The target was a nucleotide-binding protein from Paracidobacterium acidisoli.

Target sequence: MSTETEKGLVIDANILIRAVFGRRVRRILETSDKAVFCCPEFCIEEARKRIPVIAERQSRDRHLSLLALDKVSLLITPVQEDFYQSLYADANARIASRDPDDWPIVATALFLNLAIWTEDLDFFGCGLPTWTTDRVEIYLRD

Starting nanobody, numbered sequentially along its chain: QVQLVETGGGLVQPGGSLRLSCTASGFTSTFVLRTWYRQAPGKQRELVAVINSDDGHTNYTDSVRGRFTISRDNTKNMVYLQMNSLKPEDTAVYYCNVNLSSSWGQGTQVTVSS

Backbone model:
Amino acid sequence: MSTETEKGLVIDANILIRAVFGRRVRRILETSDKAVFCCPEFCIEEARKRIPVIAERQSRDRHLSLLALDKVSLLITPVQEDFYQSLYADANARIASRDPDDWPIVATALFLNLAIWTEDLDFFGCGLPTWTTDRVEIYLRD
Amino acid sequence: QVQLVETGGGLVQPGGSLRLSCTASGFTSTFVLRTWYRQAPGKQRELVAVINSDDGHTNYTDSVRGRFTISRDNTKNMVYLQMNSLKPEDTAVYYCNVNLSSSWGQGTQVTVSS
């Protein structure tokens, strides 16, 4: 009897934004029933701030884009800062030389021992498994 | 739908110990995350402990680190929380959870009082 282990991923704000404006990331989120997607709560706030600006630049309706974020966010579990804040020193040591603002993603992944889904090269080499969108379906498939 | 049942709560004096148990049913796969949360009266539900099913990696909120131990028995689909050196501020309803989901059981009351 086979027991299939579900998969878990921590995502960054850019993955959320890509899910709002593109279909590939959104499809992966919507169809991966056996996976857990989470992010630092801050990432949802960051996406909410950036989406209106991006929508204007792309000649898209900002209101509809924010509604799409609301729908995408239902597929993502926010992780409160109080959970991962104690890992600041370790997370910062792994990422600060590249982008000090990314420590919450690393800290969340360390706290939960999960892989990271991102397009940002700064996460590669932080000591946690990291997947780009082109490759994440390999991880999720099996 | 996953069903969660918490047991093992009770009344205990400060410095005492309790062991909580969680059963999960209604599932067909191994959950990647198993967690304990607690909710004290008038407060938000807070994460207490997490265990990653793949390698047994654990983590804890600072207020319980060194006093509480989360563990699992995947063959029985059980998760446990051993609570030692209990304090009055640990008084709460304790809930287990799978995969950080929005699905909750009834919880089990832990009361620490002198």
């Amino acid at each position: 009897m086979s027991t299939e282990t579900e998969k878990g991923l921590v995502i960054d704000a850019n993955i959320l934004i890509r899910a709002v404006f593109g279909r590939r990331v959104r499809r992966i989120l919507e169809t991966s029933d056996k996976a857990v997607f989470c992010c630092p709560e801050f990432c949802i706030e960051e996406a909410r701030k950036r989406i209106p600006v991006i929508a204007e630049r792309q000649s898209r309706d900002r209101h509809l884009s924010l509604l799409a974020l609301d729908k995408v966010s239902l597929l993502i579990t926010p992780v409160q800062e109080d959970f991962y804040q104690s890992l600041y020193a370790d997370a910062n040591a792994r990422i600060a030389s590249r982008d000090p603002d990314d420590w919450p993603i690393v800290a969340t992944a360390l706290f939960l021992n999960l892989a990271i889904w991102t397009e940002d090269l700064d996460f590669f080499g932080c000591g946690l498994p990291t997947w780009t969108t082109d490759r994440v379906e390999i991880y999720l498939r099996d | 739908q996953v069903q969660l049942v918490e047991t093992g709560g009770g009344l205990v004096q400060p410095g005492g110990s309790l062991r909580l148990s969680c059963t999960a049913s209604g599932f067909t796969s191994t959950f990647v995350l198993r967690t304990w949360y607690r909710q004290a009266p008038g407060k938000q539900r807070e994460l207490v402990a997490v265990i990653n099913s793949d390698d047994g990696h654990t983590n804890y909120t600072d207020s319980v680190r060194g006093r509480f131990t989360i563990s699992r028995d995947n063959t029985k689909n059980m998760v446990y929380l051993q609570m030692n050196s209990l304090k009055p501020e640990d008084t709460a309803v304790y809930y287990c959870n799978v995969n950080l989901s929005s699905s909750w059981g009834q919880g089990t009351q832990v009361t620490v009082s002198s």

All structures and binding effects described here were computed, not measured.

## Trial 1

The binder received aspartate in place of Thr30 (CDR1), valine in place of Leu33 (CDR1) and isoleucine in place of Val50 (CDR2). Thr30 had formed backbone hydrogen bonds with target Glu4 and Glu6, Leu33 had touched target Leu112 and Leu114, and Val50 target Phe111 and Leu112. Together, the mutations gave a severely compromised predicted affinity. No reliable pose emerged, and no single mutation could be blamed.

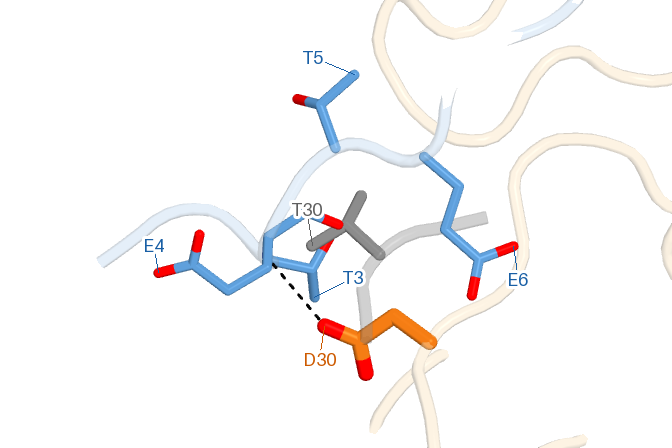
Aspartate in place of Thr30 near target Glu4 and Glu6, with the old side chain gray, the new one orange and target residues blue. Only one of the repeated predictions is pictured each time, with dashes for its possible hydrogen bonds; some don't hold up in repeat predictions, and the text doesn't count them.

## Trial 2

Tyrosine went in place of Thr30, and isoleucine in place of Asn59 (CDR2), which had hydrogen-bonded to the backbone of target Phe111. The result was a steep decline in predicted binding. The pose was uncertain, though isoleucine's side chain could not have supplied that bond.

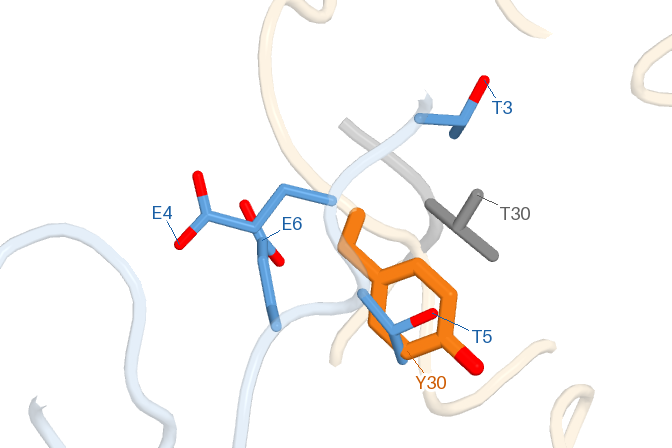
Tyrosine in place of Thr30, overlaid on the earlier pose near target Glu4 and Glu6.

## Trial 3

With aspartate in place of His57 (CDR2), which had rested against target Asn113, predicted binding came out far weaker than the baseline. No dependable pose was found. A negative charge may have been unwelcome near the target's backbone carbonyls.

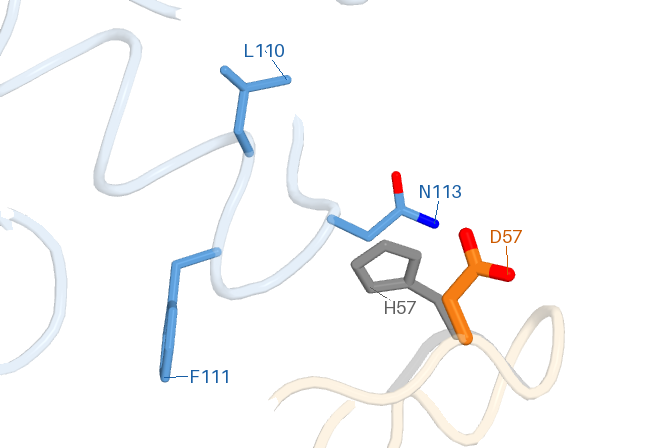
Aspartate in place of His57, overlaid on the earlier pose near target Phe111 and Asn113.

## Trial 4

Leucine went in place of Val32 (CDR1), which had touched target Glu6 and Val36, and glutamine in place of Ser53 (CDR2), which had no lasting contact. The pair improved predicted affinity and became the baseline. Leu32 kept both contacts, reached target Lys7 and made a backbone hydrogen bond to Glu6. Gln53 stayed clear of the target, so leucine's longer reach was the likelier, though untested, explanation.

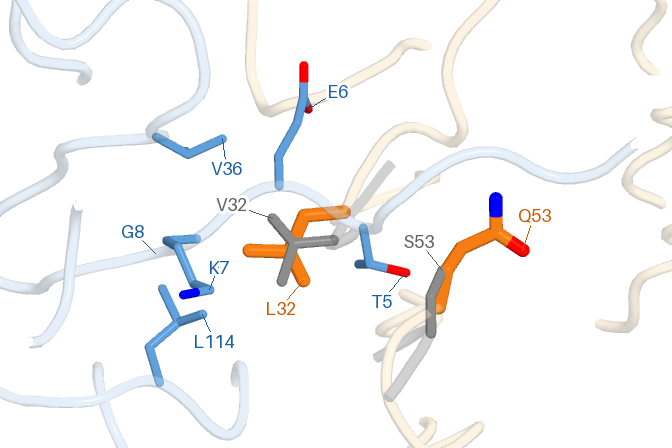
Leucine in place of Val32 and glutamine in place of Ser53, with target Glu6, Lys7 and Val36.

## Trial 5

Serine in place of Leu32, the binder's contact with target Glu6, Lys7 and Val36, brought a sharp decline in predicted binding. Ser32 held no steady contact, and binder Asn59 lost its hydrogen bond. Serine was probably too small and polar to fill the site.

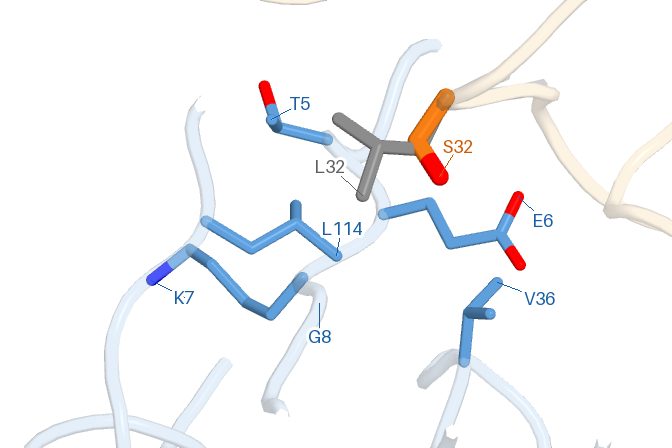
Serine in place of Leu32, near target Glu6, Lys7 and Val36.

## Trial 6

Asparagine went in place of Thr30, by then hydrogen-bonded to target Ser2, and phenylalanine in place of His57, by then bonded to the backbone of target Leu110 and Phe111. Predicted binding came out about equal to the baseline, which was kept. Asn30 touched target Thr5, and Phe57 lay against target Leu112 and Asn113. New packing may have offset the lost hydrogen bonds.

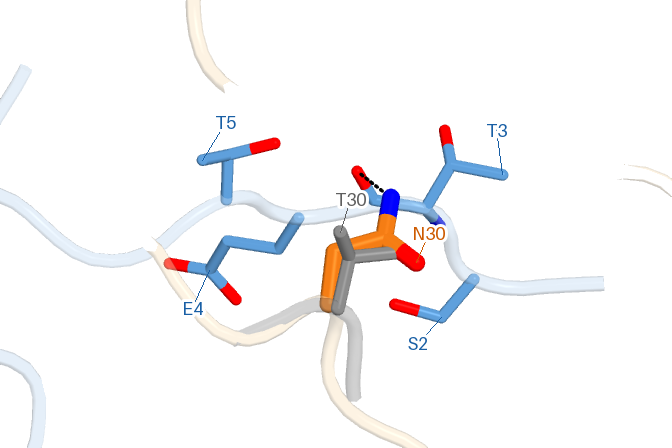
Asparagine in place of Thr30, near target Ser2 and Thr5.

## Trial 7

CDR1 received asparagine in place of Phe31, which had grazed target Glu6, and tryptophan in place of Leu32, which had lain against target Glu6, Lys7 and Val36. Predicted affinity was badly compromised. The binder could not be placed reliably. Tryptophan may have been too bulky, but it was not tested alone.

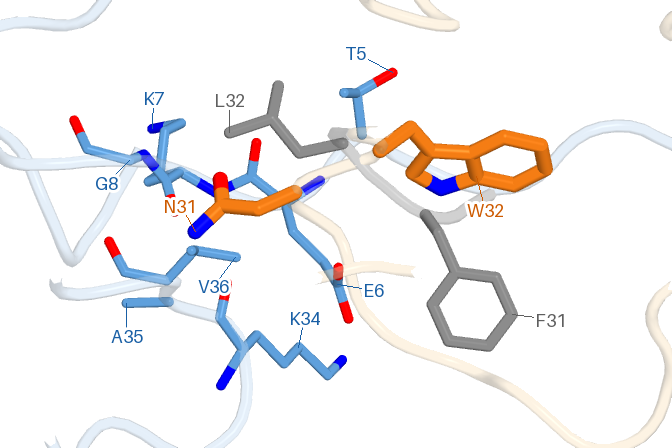
Tryptophan in place of Leu32 and asparagine in place of Phe31, overlaid on the earlier pose near target Glu6 and Val36.

## Trial 8

Asparagine in place of Thr30 and phenylalanine in place of His57 returned, joined by lysine in place of Phe31, which had only brushed target Glu6. What followed was an improvement in predicted binding, and all three entered the baseline. Lys31 formed a salt bridge with Glu6, while Asn30 paired with its backbone. Since the other two mutations had been neutral together, the gain probably came from lysine's complementary charge.

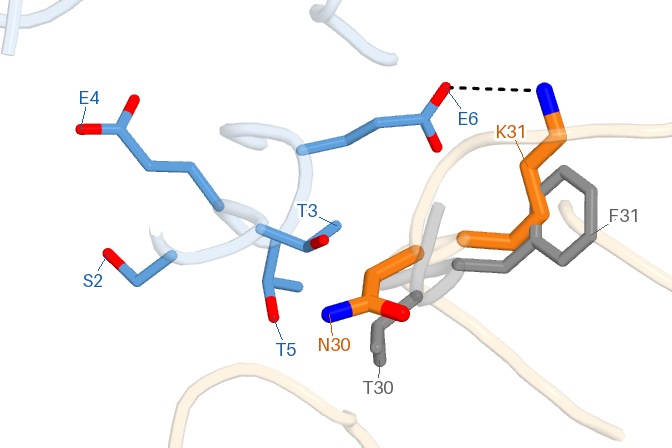
Asparagine in place of Thr30 and lysine in place of Phe31, near target Thr5 and Glu6.

## Trial 9

With threonine in place of Asp55 (CDR2), which had hydrogen-bonded to target Asn113, predicted binding came out stronger, and the variant became the baseline. Thr55 kept the bond and also packed against Asn113, probably because it offered both a hydroxyl and a methyl group.

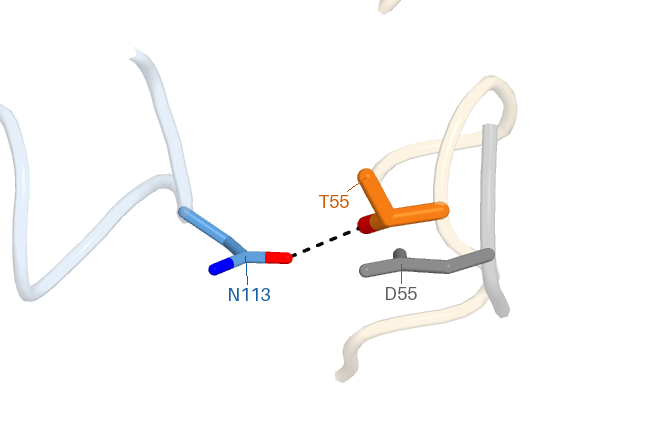
Threonine in place of Asp55, beside target Asn113.

## Trial 10

Lysine went in place of Leu33, which had touched target Leu112, and leucine in place of Asn52 (CDR2), which had hydrogen-bonded to the backbone of target Leu112 and Asn113. The pair gave a greatly compromised predicted affinity. No credible pose remained. Either a charge on a hydrophobic patch or the loss of asparagine's amide could have been responsible.

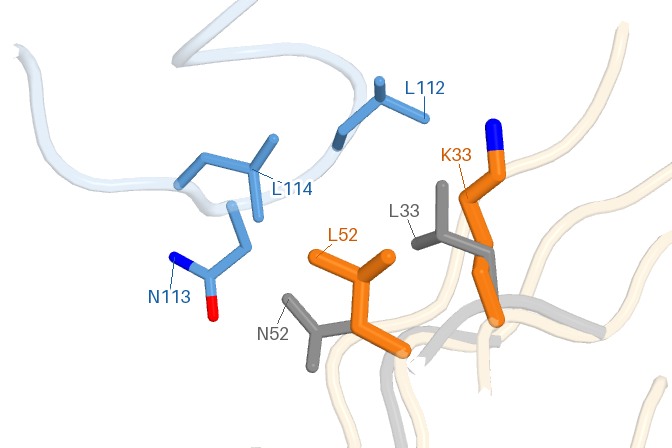
Leucine in place of Asn52 and lysine in place of Leu33, overlaid on the earlier pose near target Leu112 and Asn113.

## Trial 11

Glutamate went in place of Asn59, the partner of target Phe111's backbone, and glutamine in place of Leu100 (CDR3), which had leaned on target Thr77 and Phe83. Predicted binding declined steeply. The pose was unresolved, but glutamate's side chain could not donate a hydrogen bond, and glutamine seemed a poor match for an aromatic surface.

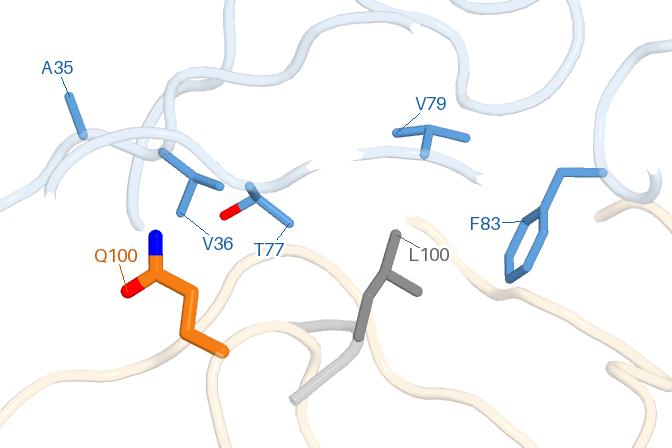
Glutamine in place of Leu100, overlaid on the earlier pose near target Thr77 and Phe83.

## Trial 12

The binder received threonine in place of Lys31, tyrosine in place of Leu33 and serine in place of Asn52. The old residues had, respectively, salt-bridged target Glu6, touched target Leu112 and bonded to the backbone of Leu112 and Asn113. Predicted binding came out far below the baseline. The pose shifted, and although Tyr33 hydrogen-bonded to Leu112's backbone, Thr31 scarcely reached Glu6 and Ser52 lost contact. Those losses probably outweighed the new bond.

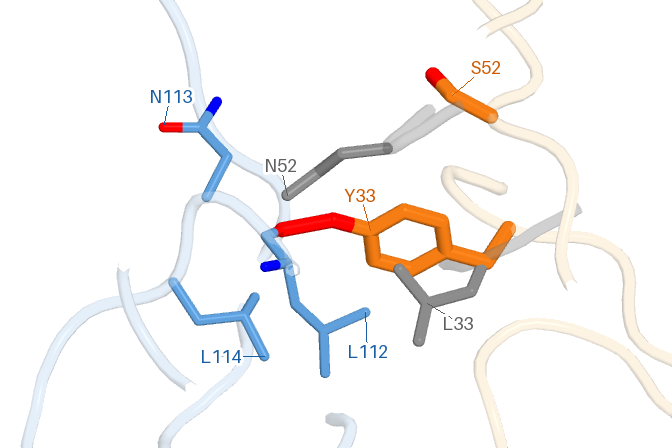
Tyrosine in place of Leu33 and serine in place of Asn52, near target Leu112 and Asn113.

## Trial 13

Introduced into the binder, tyrosine in place of Thr55, the partner of target Asn113, severely compromised predicted affinity. Tyr55 hardly met Asn113, and binder Asn30 and Leu33 lost their contacts. The long ring probably held its hydroxyl too far out to bond.

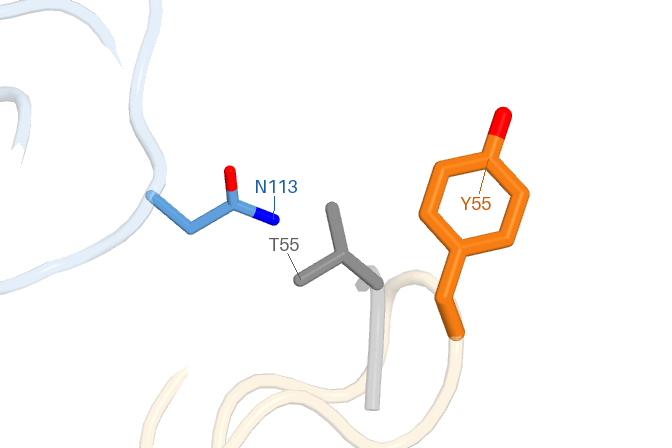
Tyrosine in place of Thr55, near target Asn113.

## Trial 14

Arginine went in place of Lys31, which had salt-bridged target Glu6, and aspartate in place of Phe57, which had rested on target Asn113. The result was a decline in predicted binding. Arg31 kept the salt bridge and Asp57 hydrogen-bonded to Asn113, so the contacts did not explain it. Trial 3 cast suspicion on the aspartate.

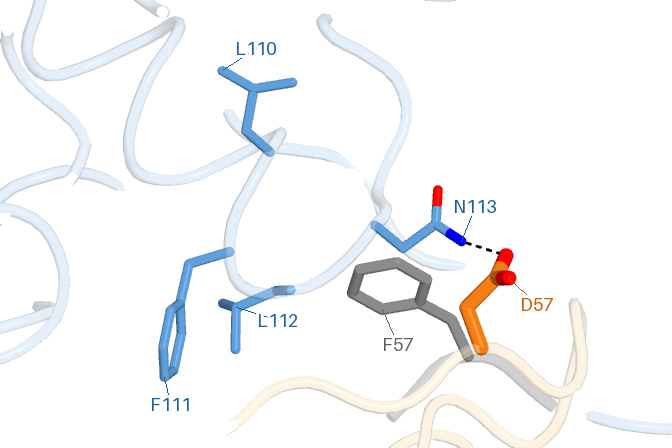
Aspartate in place of Phe57, near target Leu112 and Asn113.

## Trial 15

With glycine in place of Leu100, which had covered target Thr77 and Phe83, predicted binding came out much weaker than the baseline. Gly100 only skimmed Thr77. Binder Asn99 gained contacts with target Val36 and Thr77, but these apparently could not replace leucine's hydrophobic packing.

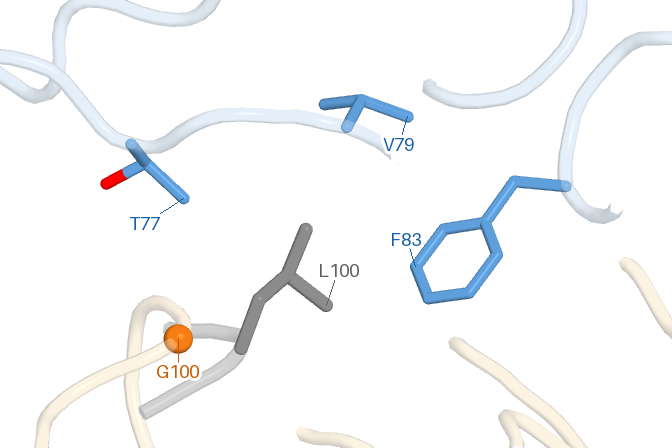
Glycine in place of Leu100, near target Thr77 and Phe83.

## Trial 16

The binder received leucine in place of Val50, alanine in place of Phe57 and aspartate in place of Asn99 (CDR3). Val50 had touched target Phe111 and Leu112, Phe57 had touched target Asn113, and Asn99 had hydrogen-bonded to target Glu6. Predicted affinity was heavily compromised. Leu50 lost Phe111, Ala57 still met Asn113, and Asp99 put a negative charge beside Glu6. Repulsion plausibly contributed, though no mutation was isolated.

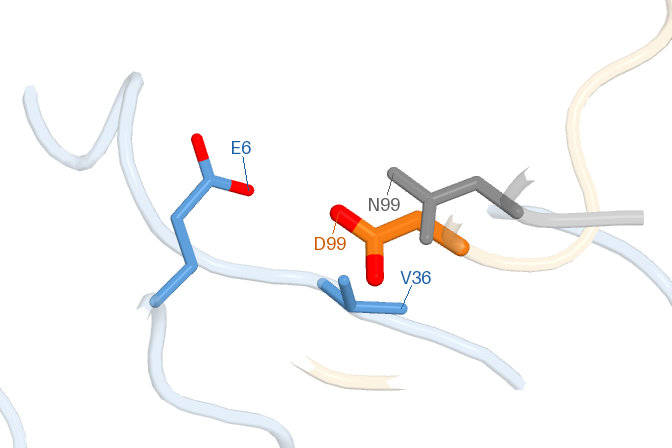
Aspartate in place of Asn99, near target Glu6 and Val36.

## Trial 17

Histidine went in place of Thr28 (CDR1), which had no stable contact, and valine in place of Thr55, which had bonded to target Asn113. A large decline in predicted binding followed. His28 stayed off the target, and Val55 barely reached Asn113. Valine resembles threonine without the hydroxyl, making the lost hydrogen bond the likelier cause.

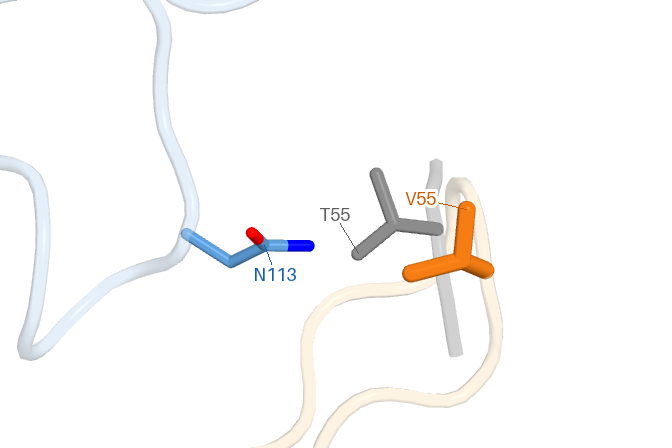
Valine in place of Thr55, near target Asn113.

## Trial 18

The binder received threonine in place of Asn30, arginine in place of Thr55 and serine in place of Leu100. The old residues had engaged target Glu6, Asn113, and Thr77 with Phe83, respectively. Predicted binding came out far weaker than the baseline. In a shifted pose, Thr30 lost contact, Arg55 moved to target Lys34 and Val36, and Ser100 to target Gln80. Giving up several anchors at once probably displaced the binder.

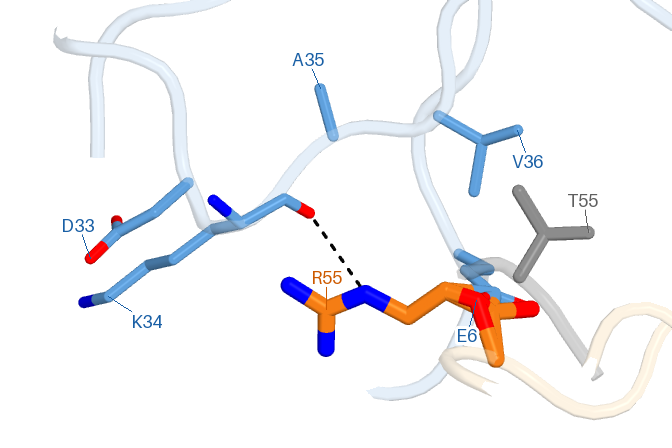
Arginine in place of Thr55, near target Lys34 and Val36, with the old binder overlaid on the new pose.

## The resulting design

The best design was the baseline from trial 9, carrying Asn30, Lys31, Leu32, Gln53, Thr55 and Phe57. Its interface was modelled confidently, and its predicted binding far exceeded that of the starting nanobody.

Final sequence: QVQLVETGGGLVQPGGSLRLSCTASGFTSNKLLRTWYRQAPGKQRELVAVINQDTGFTNYTDSVRGRFTISRDNTKNMVYLQMNSLKPEDTAVYYCNVNLSSSWGQGTQVTVSS

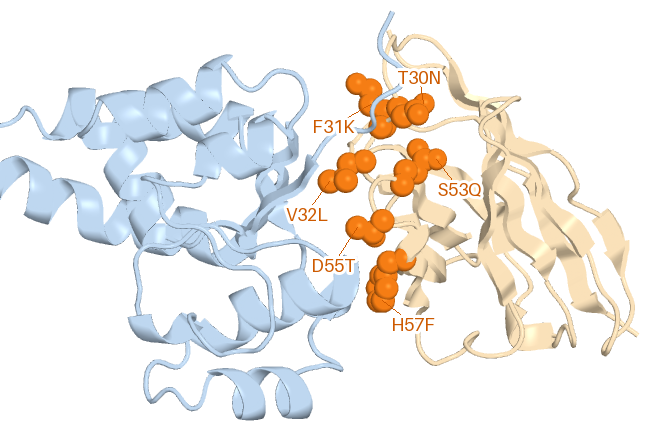
The final complex, with the target pale blue, the binder pale orange and the mutated side chains as orange spheres.

## What the predictions favored

Around target Glu6, the predictions favored a positive charge at binder position 31, backbone pairing at 30, leucine at 32 and a neutral hydrogen-bond donor at 99. Along target Phe111 to Asn113, they favored threonine's short hydroxyl side chain at binder position 55 and retained asparagines at 52 and 59 to bond with the backbone, while 57 accepted histidine or phenylalanine. Hydrophobic contact came from binder Leu33 and Val50 on target Phe111 and Leu112, and from Leu100 and framework Tyr37 and Leu47 on target Phe83.

The clearest things to avoid, each tested alone, were serine at binder position 32, tyrosine at 55, aspartate at 57 and glycine at 100. Combined mutations also argued, less firmly, against acidic residues near target Glu6 and against removing the binder's hydrogen bonds to the target backbone at positions 52 and 59.